# Substitutions in a nanobody against a cysteine methyltransferase

The target is a cysteine methyltransferase from Gammaproteobacteria.

Target sequence: MGRGPSRRAAQSESNGRSSQTAGEPLAPEERVWQIVAAIPRGRVATYGQIAALAGMPRHARLVGRTLSRLPAGSRLPWHRVVNAGMRLSPRGDDRGMLEQRRRLEREGVTFVGPRIPRDHLWDSA

Starting nanobody, numbered sequentially along the chain: EVQLVESGGGLVQPGGSLTLSCAASGSTFSFLYMAWYRQAPGKKRELVAGILINGITSYMDSVKGRFTISRDNAKNSVYLQMNSLRAEDTAVYYCAASSIDNLVKRYWGQGTLVTVSS

A model of the two together, with the target as the first chain:
């Protein structure tokens, strides 16, 4: 059972808020987590695609920051998020990119050189 | 219109168990996130447990090991198994959900009362 982003965001954020009735906006990071969790095995989504689905189409950098803050061992499928060129983004070093590639290949994603064919792109619409 | 309906609340003795259920209607797709919140008199509403569409769960510290959240995506339902109940678990429990059609909005149920008392 993962204790990563869902636990931390859900627990820490609810303490300071008044009633969480209908109409209260979800936090941007919560929206990112929920969308990323929905990316199917063997599919990928771009940072911009996730931002648009979250109602924040100009905020692809927020998606990147949210994912970079995930704790080690997070079960959120961050590895399914790629850049607009359908390539892996650096995560600080080459080992992160190799791990991301390994996870995607295990899920049946094929690479053509450094790129993932667009037929792996998540059709979320 | 999406509607969430909680059930399963009631009066139990300390150390007892209850199962809360929440069924969603008015939607043909799975919710991305479902959760249980609770609110005791005079206290702020707090997140008890949450579950993402892919099964990742989270719990507030005081309920870990005693409560288990689960979901049935085919039925658009979420459950909270509550064991080893304590007086401090007394609260109105609310079901909440986020849907892909409007991720900014959170849907809420009307609540079900849980009373833990001798």
């Amino acid at each position: 059972m993962g204790r990563g982003p869902s636990r931390r965001a859900a627990q820490s954020e609810s303490n300071g808020r008044s009633s969480q009735t209908a109409g209260e906006p979800l936090a941007p990071e919560e929206r990112v987590w929920q969308i990323v969790a929905a990316i199917p095995r063997g599919r990928v989504a771009t940072y911009g695609q996730i931002a648009a689905l979250a109602g924040m189409p100009r905020h692809a950098r927020l998606v990147g920051r949210t994912l970079s803050r995930l704790p080690a061992g997070s079960r959120l499928p961050w590895h399914r998020v790629v850049n607009a060129g359908m390539r892996l983004s650096p995560r600080g070093d080459d080992r992160g990119m190799l791990e991301q590639r390994r996870r995607l290949e295990r899920e049946g994603v094929t690479f053509v050189g450094p790129r993932i064919p667009r037929d792996h792109l998540w059709d979320s619409a | 219109e999406v509607q969430l309906v909680e059930s399963g609340g009631g009066l139990v003795q300390p150390g007892g168990s209850l199962t809360l259920s929440c069924a969603a209607s008015g939607s043909t797709f799975s919710f991305l996130y479902m959760a249980w919140y609770r609110q005791a008199p005079g206290k702020k509403r707090e997140l008890v447990a949450g579950i993402l569409i892919n099964g990742i769960t989270s719990y507030m510290d005081s309920v870990k090991g005693r409560f288990t959240i689960s979901r049935d995506n085919a039925k658009n339902s979420v459950y909270l198994q509550m064991n080893s109940l304590r007086a401090e678990d007394t609260a109105v429990y609310y079901c909440a959900a986020s849907s892909i059609d409007n991720l900014v909005k959170r849907y809420w149920g009307q609540g079900t009362l849980v009373t833990v008392s001798s």

Every structure and binding outcome described here is a computed prediction rather than a measurement.

## 1. I56T+Y59F

The starting nanobody is our first working design. What happens when its CDR2 loop takes the substitutions I56T+Y59F?

Prediction: The mutant is far less likely to bind, by the model. Binder I56 originally rests against target R75 and L76, while binder Y59 only grazes target Q11. After the change, the model finds no reliable placement for the nanobody. Threonine offers less nonpolar surface than isoleucine, which may weaken the packing, but its effect cannot be separated from the loss of the hydroxyl at position 59. Neither substitution is kept.

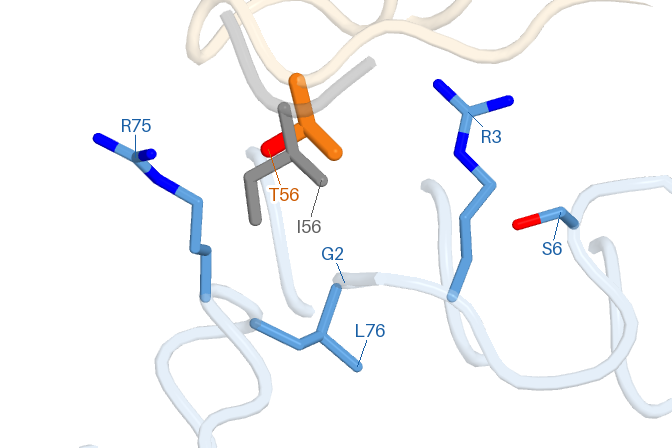
Binder I56T is shown near target R75 and L76, with the old side chain gray, the new one orange and target residues blue. The close-ups each come from a single predicted structure, whose polar contacts are dashed; the text counts only contacts that most of the models share.

## 2. L52F+I56V

Suppose one nonpolar CDR2 side chain grows and another shrinks. How does L52F+I56V fare?

Prediction: This mutant is predicted to bind more tightly. Binder L52 touches target Q34 and A37; F52 keeps both and also reaches target W33 and L76. Binder V56 retains the contacts with target R75 and L76. The nanobody shifts, so that its K105 meets target G23 and its R106 forms a backbone hydrogen bond with target E24, while its I53 leaves target A37.

The broad ring plausibly helps by spanning a target helix and a neighbouring loop, although this pair alone cannot assign the credit. Both substitutions enter the working design.

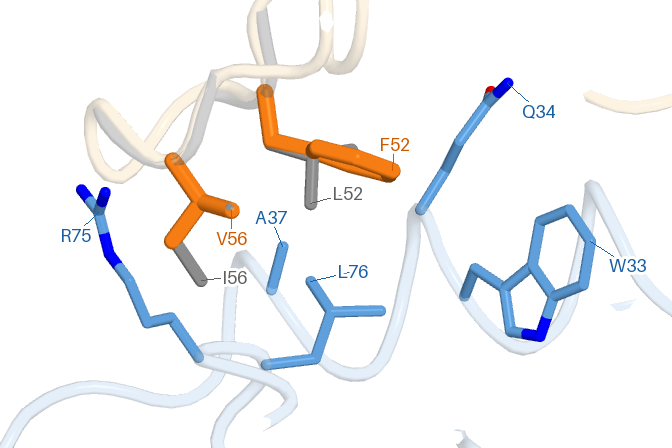
Binder L52F+I56V is shown with target W33, Q34, A37, R75 and L76, the old binder laid onto the new pose.

## 3. N54D+R106L

N54D+R106L adds a negative charge to CDR2 and removes a positive one from CDR3. What should we expect?

Prediction: The pair is expected to reduce affinity sharply. In the working design, binder N54 lies against target A37. Binder R106 bonds to the backbone of target E24, leans on target L26 and forms a salt bridge with target E30.

The mutant docks differently. Its D54 touches target P25, hydrogen-bonds to the backbone of target L26 and pairs with target R31, while its L106 merely brushes target A37 and A38. A new salt bridge apparently cannot make up for losing the earlier arrangement, and the working design stands.

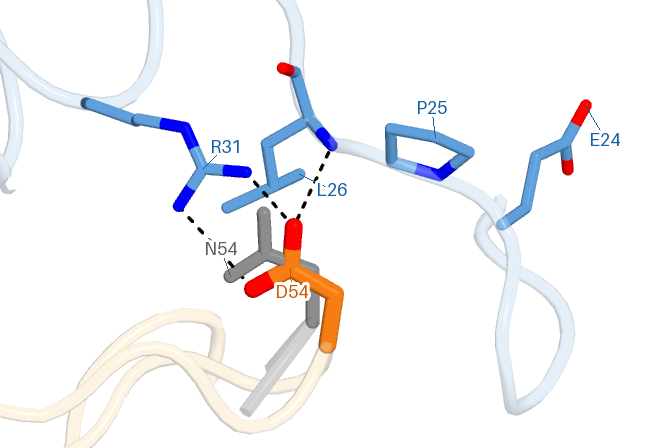
Binder N54D is shown with target E24, P25, L26 and R31, the old binder laid onto the new pose.

## 4. V56F+L103W

What do two aromatic side chains do when introduced together as V56F+L103W?

Prediction: The mutant scores far below the working design. Binder V56 sits against target R75 and L76, and binder L103, in CDR3, against target I35. With both enlarged, no dependable complex emerges. The rings may be too bulky for these sites, though either one could be responsible. Both are dropped.

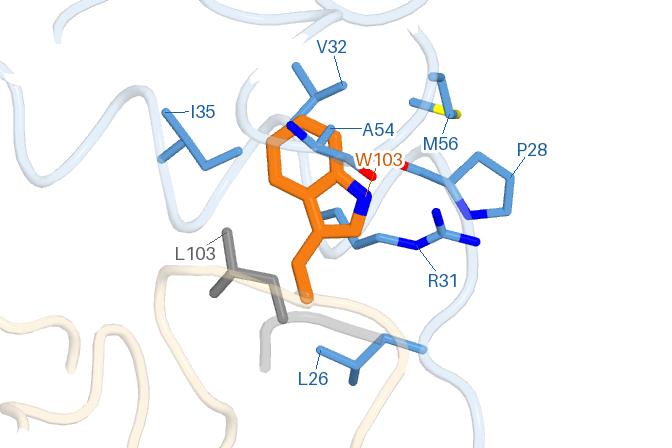
Binder L103W is shown near target L26, R31 and I35, the mutant laid onto the earlier pose.

## 5. S99T

S99T adds a methyl group in CDR3. How does the model respond?

Prediction: Binding is predicted to be much weaker. Binder S99 has no consistent contact with the target, yet T99 leaves the docking uncertain, so the contacts do not explain this result. A branched side chain might alter the loop's shape, but that is conjecture. Serine stays.

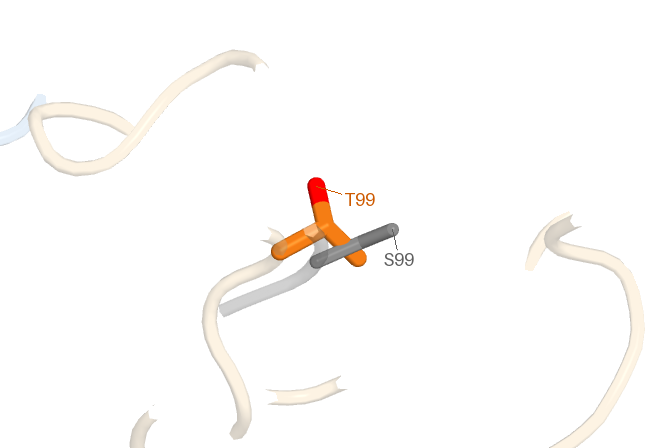
Binder S99T is shown with the mutant laid onto the earlier pose and no target residue close enough to draw.

## 6. R106V

What if the long, charged side chain at binder position 106 becomes short and nonpolar, through R106V?

Prediction: This substitution is expected to hurt badly. Binder R106 combines a backbone hydrogen bond to target E24, packing against target L26 and a salt bridge with target E30. The valine mutant has no convincing bound arrangement. Valine could in principle make the backbone bond, so the likelier problem is its lack of reach and charge. R106 is retained.

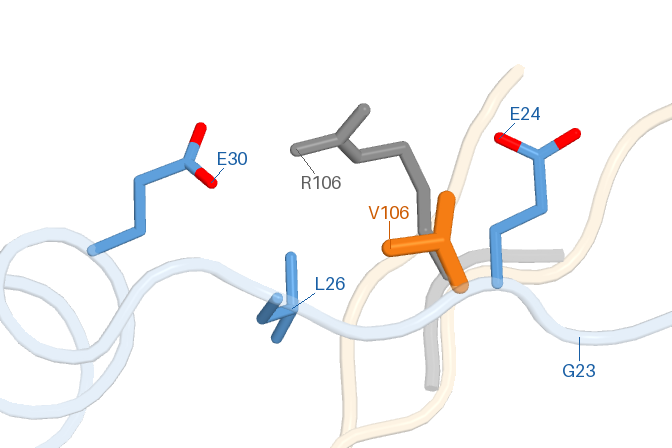
Binder R106V is shown with target G23, E24, L26 and E30, the mutant laid onto the earlier pose.

## 7. F52L

F52L restores the binder's original leucine while keeping V56. Where does that leave us?

Prediction: The mutant falls far below the working design in predicted binding. Binder F52 touches target W33, Q34, A37 and L76, whereas with leucine the model cannot settle on an interface. This isolates one half of the second mutant: alongside V56, the ring matters, probably because it covers more surface. Leucine does support a modelled interface in the starting nanobody, so its effect seems to depend on the residue at binder position 56. We keep F52.

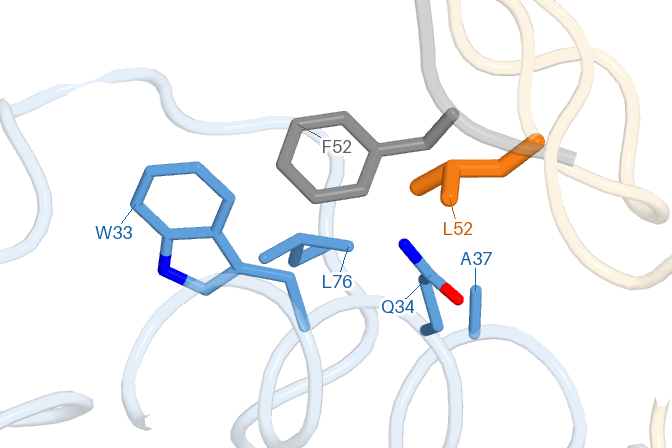
Binder F52L is shown with target W33, Q34, A37 and L76.

## 8. T57Y

Further along CDR2, what comes of exchanging a small hydroxyl-bearing side chain for a large one, as in T57Y?

Prediction: A large drop in affinity is expected. Binder T57 only skims target R75, and the tyrosine mutant cannot be placed with confidence. So faint a contact explains little. Threonine may support the local backbone shape, or the ring may not fit. The working design is unchanged.

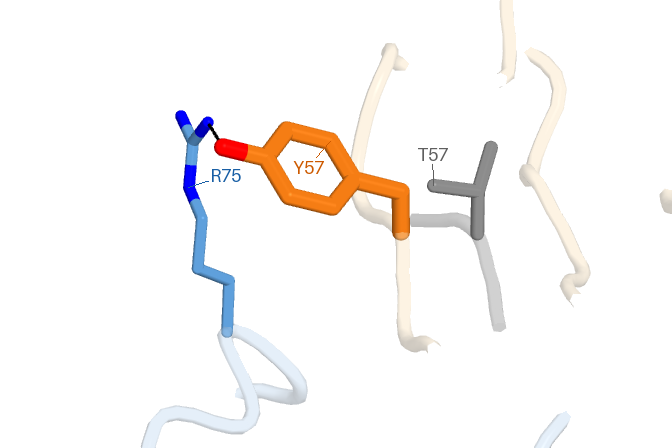
Binder T57Y is shown beside target R75.

## 9. Y33P

Turning to CDR1, what is the effect of Y33P?

Prediction: By the model, binding becomes much less likely. Binder Y33 lies against target Q34 on the helix, and with proline there is no well-defined complex. Proline removes the aromatic surface, restricts the backbone and lacks an amide hydrogen, any of which could contribute. Y33 remains.

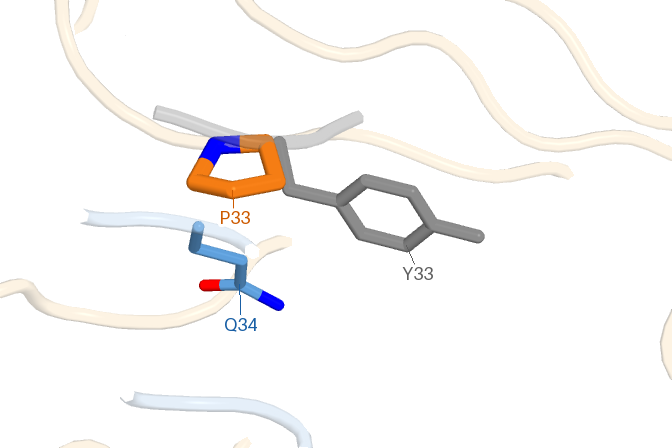
Binder Y33P is shown with target Q34, the mutant laid onto the earlier pose.

## 10. V56Q

V56Q puts a longer, polar side chain into CDR2. Which way does this one go?

Prediction: The mutant is predicted to bind much more tightly. Like valine, binder Q56 rests against target R75 and L76, but it also hydrogen-bonds to the backbone of that leucine. The nanobody shifts, bringing its I100 against target L53 and its L103 against target P25.

Glutamine's methylene groups probably preserve the packing while its amide reaches a backbone partner that valine cannot use. The shorter threonine of the first mutant may lack that reach, though it was never tried alone. V56Q joins the working design.

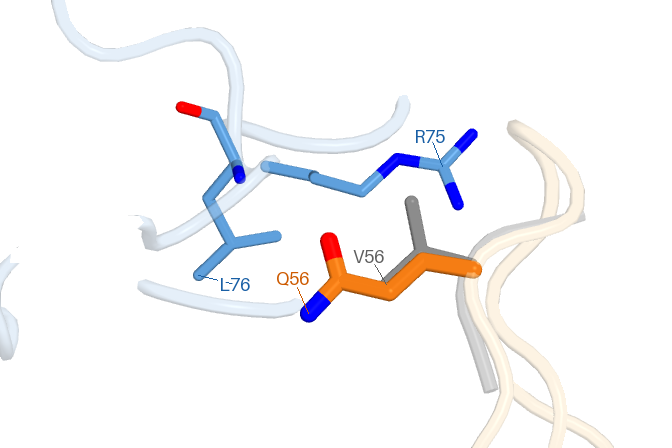
Binder V56Q is shown with target R75 and L76.

## 11. R106K

With Q56 in place, what happens when R106K swaps one positive binder residue for another?

Prediction: The swap is expected to reduce affinity greatly. In the current working design, binder R106 makes its salt bridge with target E24, while still bonding to that residue's backbone and touching target L26. Lysine yields no trustworthy docking. Charge alone therefore seems insufficient, and arginine's flat guanidinium group, with its several hydrogen-bond donors, may be what suits this site. Arginine stays.

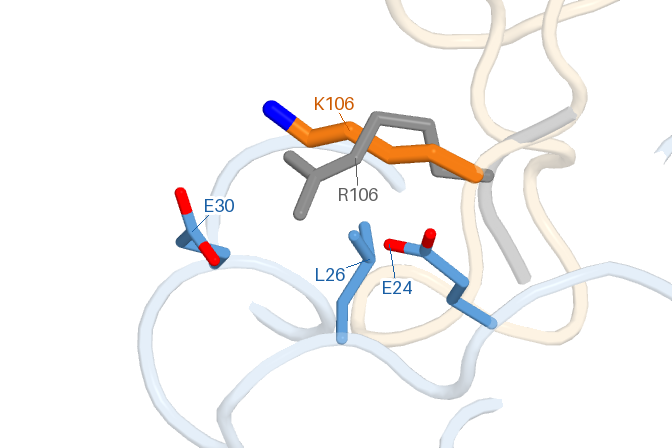
Binder R106K is shown with target E24, L26 and E30, the mutant laid onto the earlier pose.

## 12. Y107N

Next door in CDR3, Y107N replaces a ring with a small amide. What follows?

Prediction: This mutant scores far below the working design. Binder Y107 lies across target T21, A22 and G23, where a helix gives way to a loop. With asparagine, the nanobody's position becomes uncertain. These small target residues probably offer a shallow surface that a broad ring covers better than a short polar group. Y107 is kept.

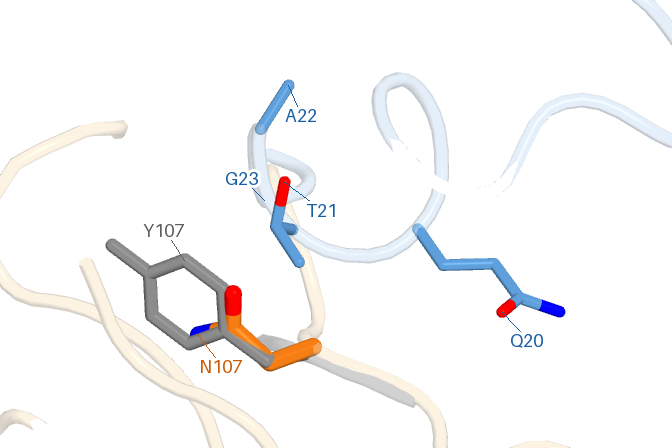
Binder Y107N is shown with target Q20, T21, A22 and G23, the mutant laid onto the earlier pose.

## 13. F52I

How does a branched, nonpolar side chain serve at binder position 52, introduced by F52I?

Prediction: Much weaker binding is expected. The contacts of binder F52 with target W33, Q34, A37 and L76 give way to an unresolved interface. Together with F52L, this suggests that the site favors the size and flatness of the ring as well as its nonpolar character. The substitution is discarded.

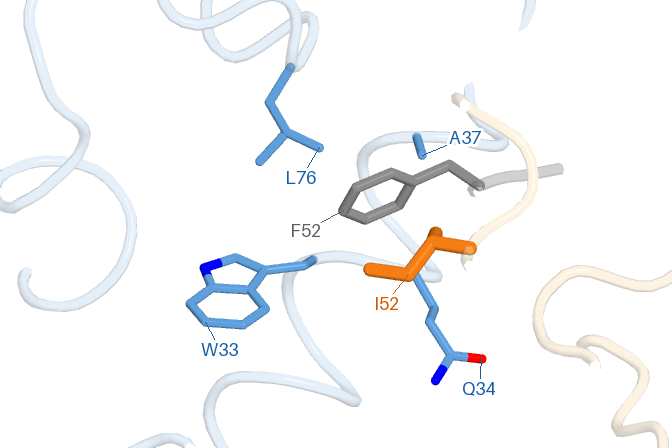
Binder F52I is shown with target W33, Q34, A37 and L76.

## 14. N54H+R106L

Consider histidine in CDR2 together with leucine in CDR3. What does N54H+R106L do?

Prediction: The pair is expected to hurt severely. Before the change, binder N54 touches target A37, and binder R106 engages target E24 and L26. Afterwards, no binding mode is credible. Losing arginine is a likely cause, given the valine and lysine results, so we learn little about histidine itself. Neither substitution is carried forward.

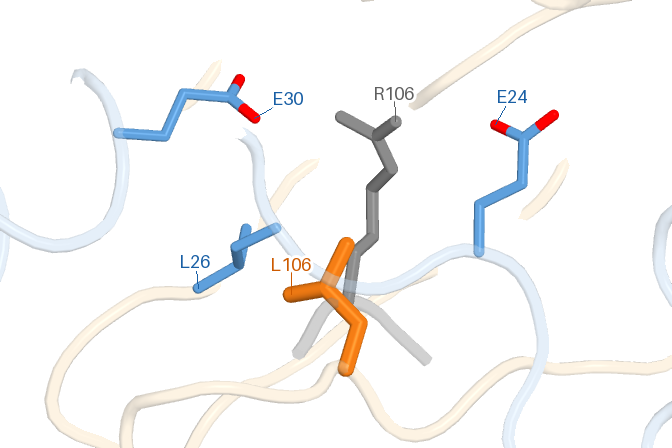
Binder R106L is shown with target E24, L26 and E30.

## 15. F52L+N54F

F52L+N54F in effect moves a phenyl ring two places along CDR2. How does that compare?

Prediction: The model makes this mutant far less likely to bind. Binder F52 and N54 both touch target A37, with F52 also reaching target W33, Q34 and L76. The mutant has no reliable fit. A ring at binder position 54 evidently does not compensate for losing the one at 52, although its own effect is unknown. The working design stands.

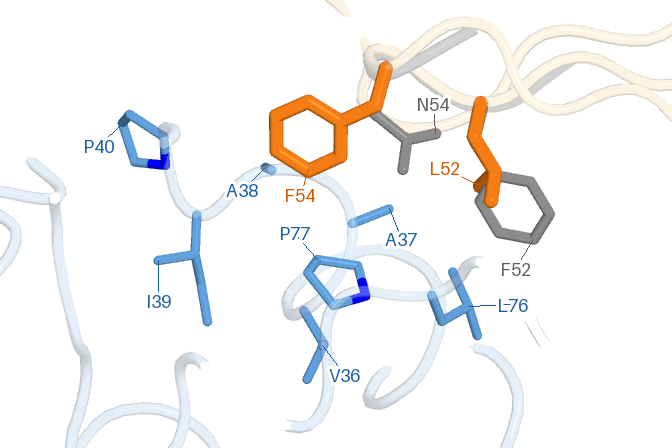
Binder F52L+N54F is shown near target A37, A38 and L76, the mutant laid onto the earlier pose.

## What this target wants from a binder

The best design overall is the tenth mutant, which differs from the start by L52F+I56Q. It is predicted to bind far more tightly than the starting nanobody, and its interface is modelled with confidence.

Final sequence: EVQLVESGGGLVQPGGSLTLSCAASGSTFSFLYMAWYRQAPGKKRELVAGIFINGQTSYMDSVKGRFTISRDNAKNSVYLQMNSLRAEDTAVYYCAASSIDNLVKRYWGQGTLVTVSS

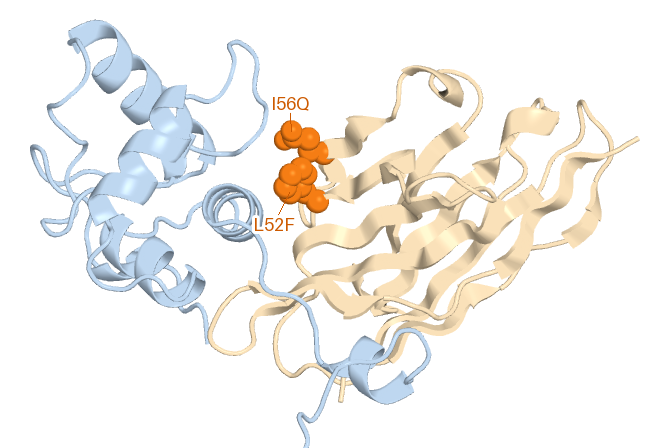
The final complex is shown with the target pale blue, the binder pale orange and the side chains changed by L52F+I56Q as orange spheres.

In CDR2, the predictions favor phenylalanine at binder position 52, spanning target W33, Q34, A37 and L76. At binder position 56 they favor glutamine, which both packs against the target's R75 and L76 and bonds to the backbone there.

In CDR3, they favor a stretch that runs along the target loop, with binder V104 and R106 making backbone hydrogen bonds to target L26 and E24 respectively. Arginine is preferred at binder position 106, even over lysine. Tyrosine is preferred to the replacement tried at binder position 107, against target T21 to G23, and likewise at CDR1 position 33, against target Q34.

The predictions argue against aliphatic replacements for binder F52, against giving up R106, and against Y33P and Y107N. They also disfavor the bulky pair V56F+L103W, along with T57Y and S99T, which suggest that a binder residue with little target contact is not necessarily free to change.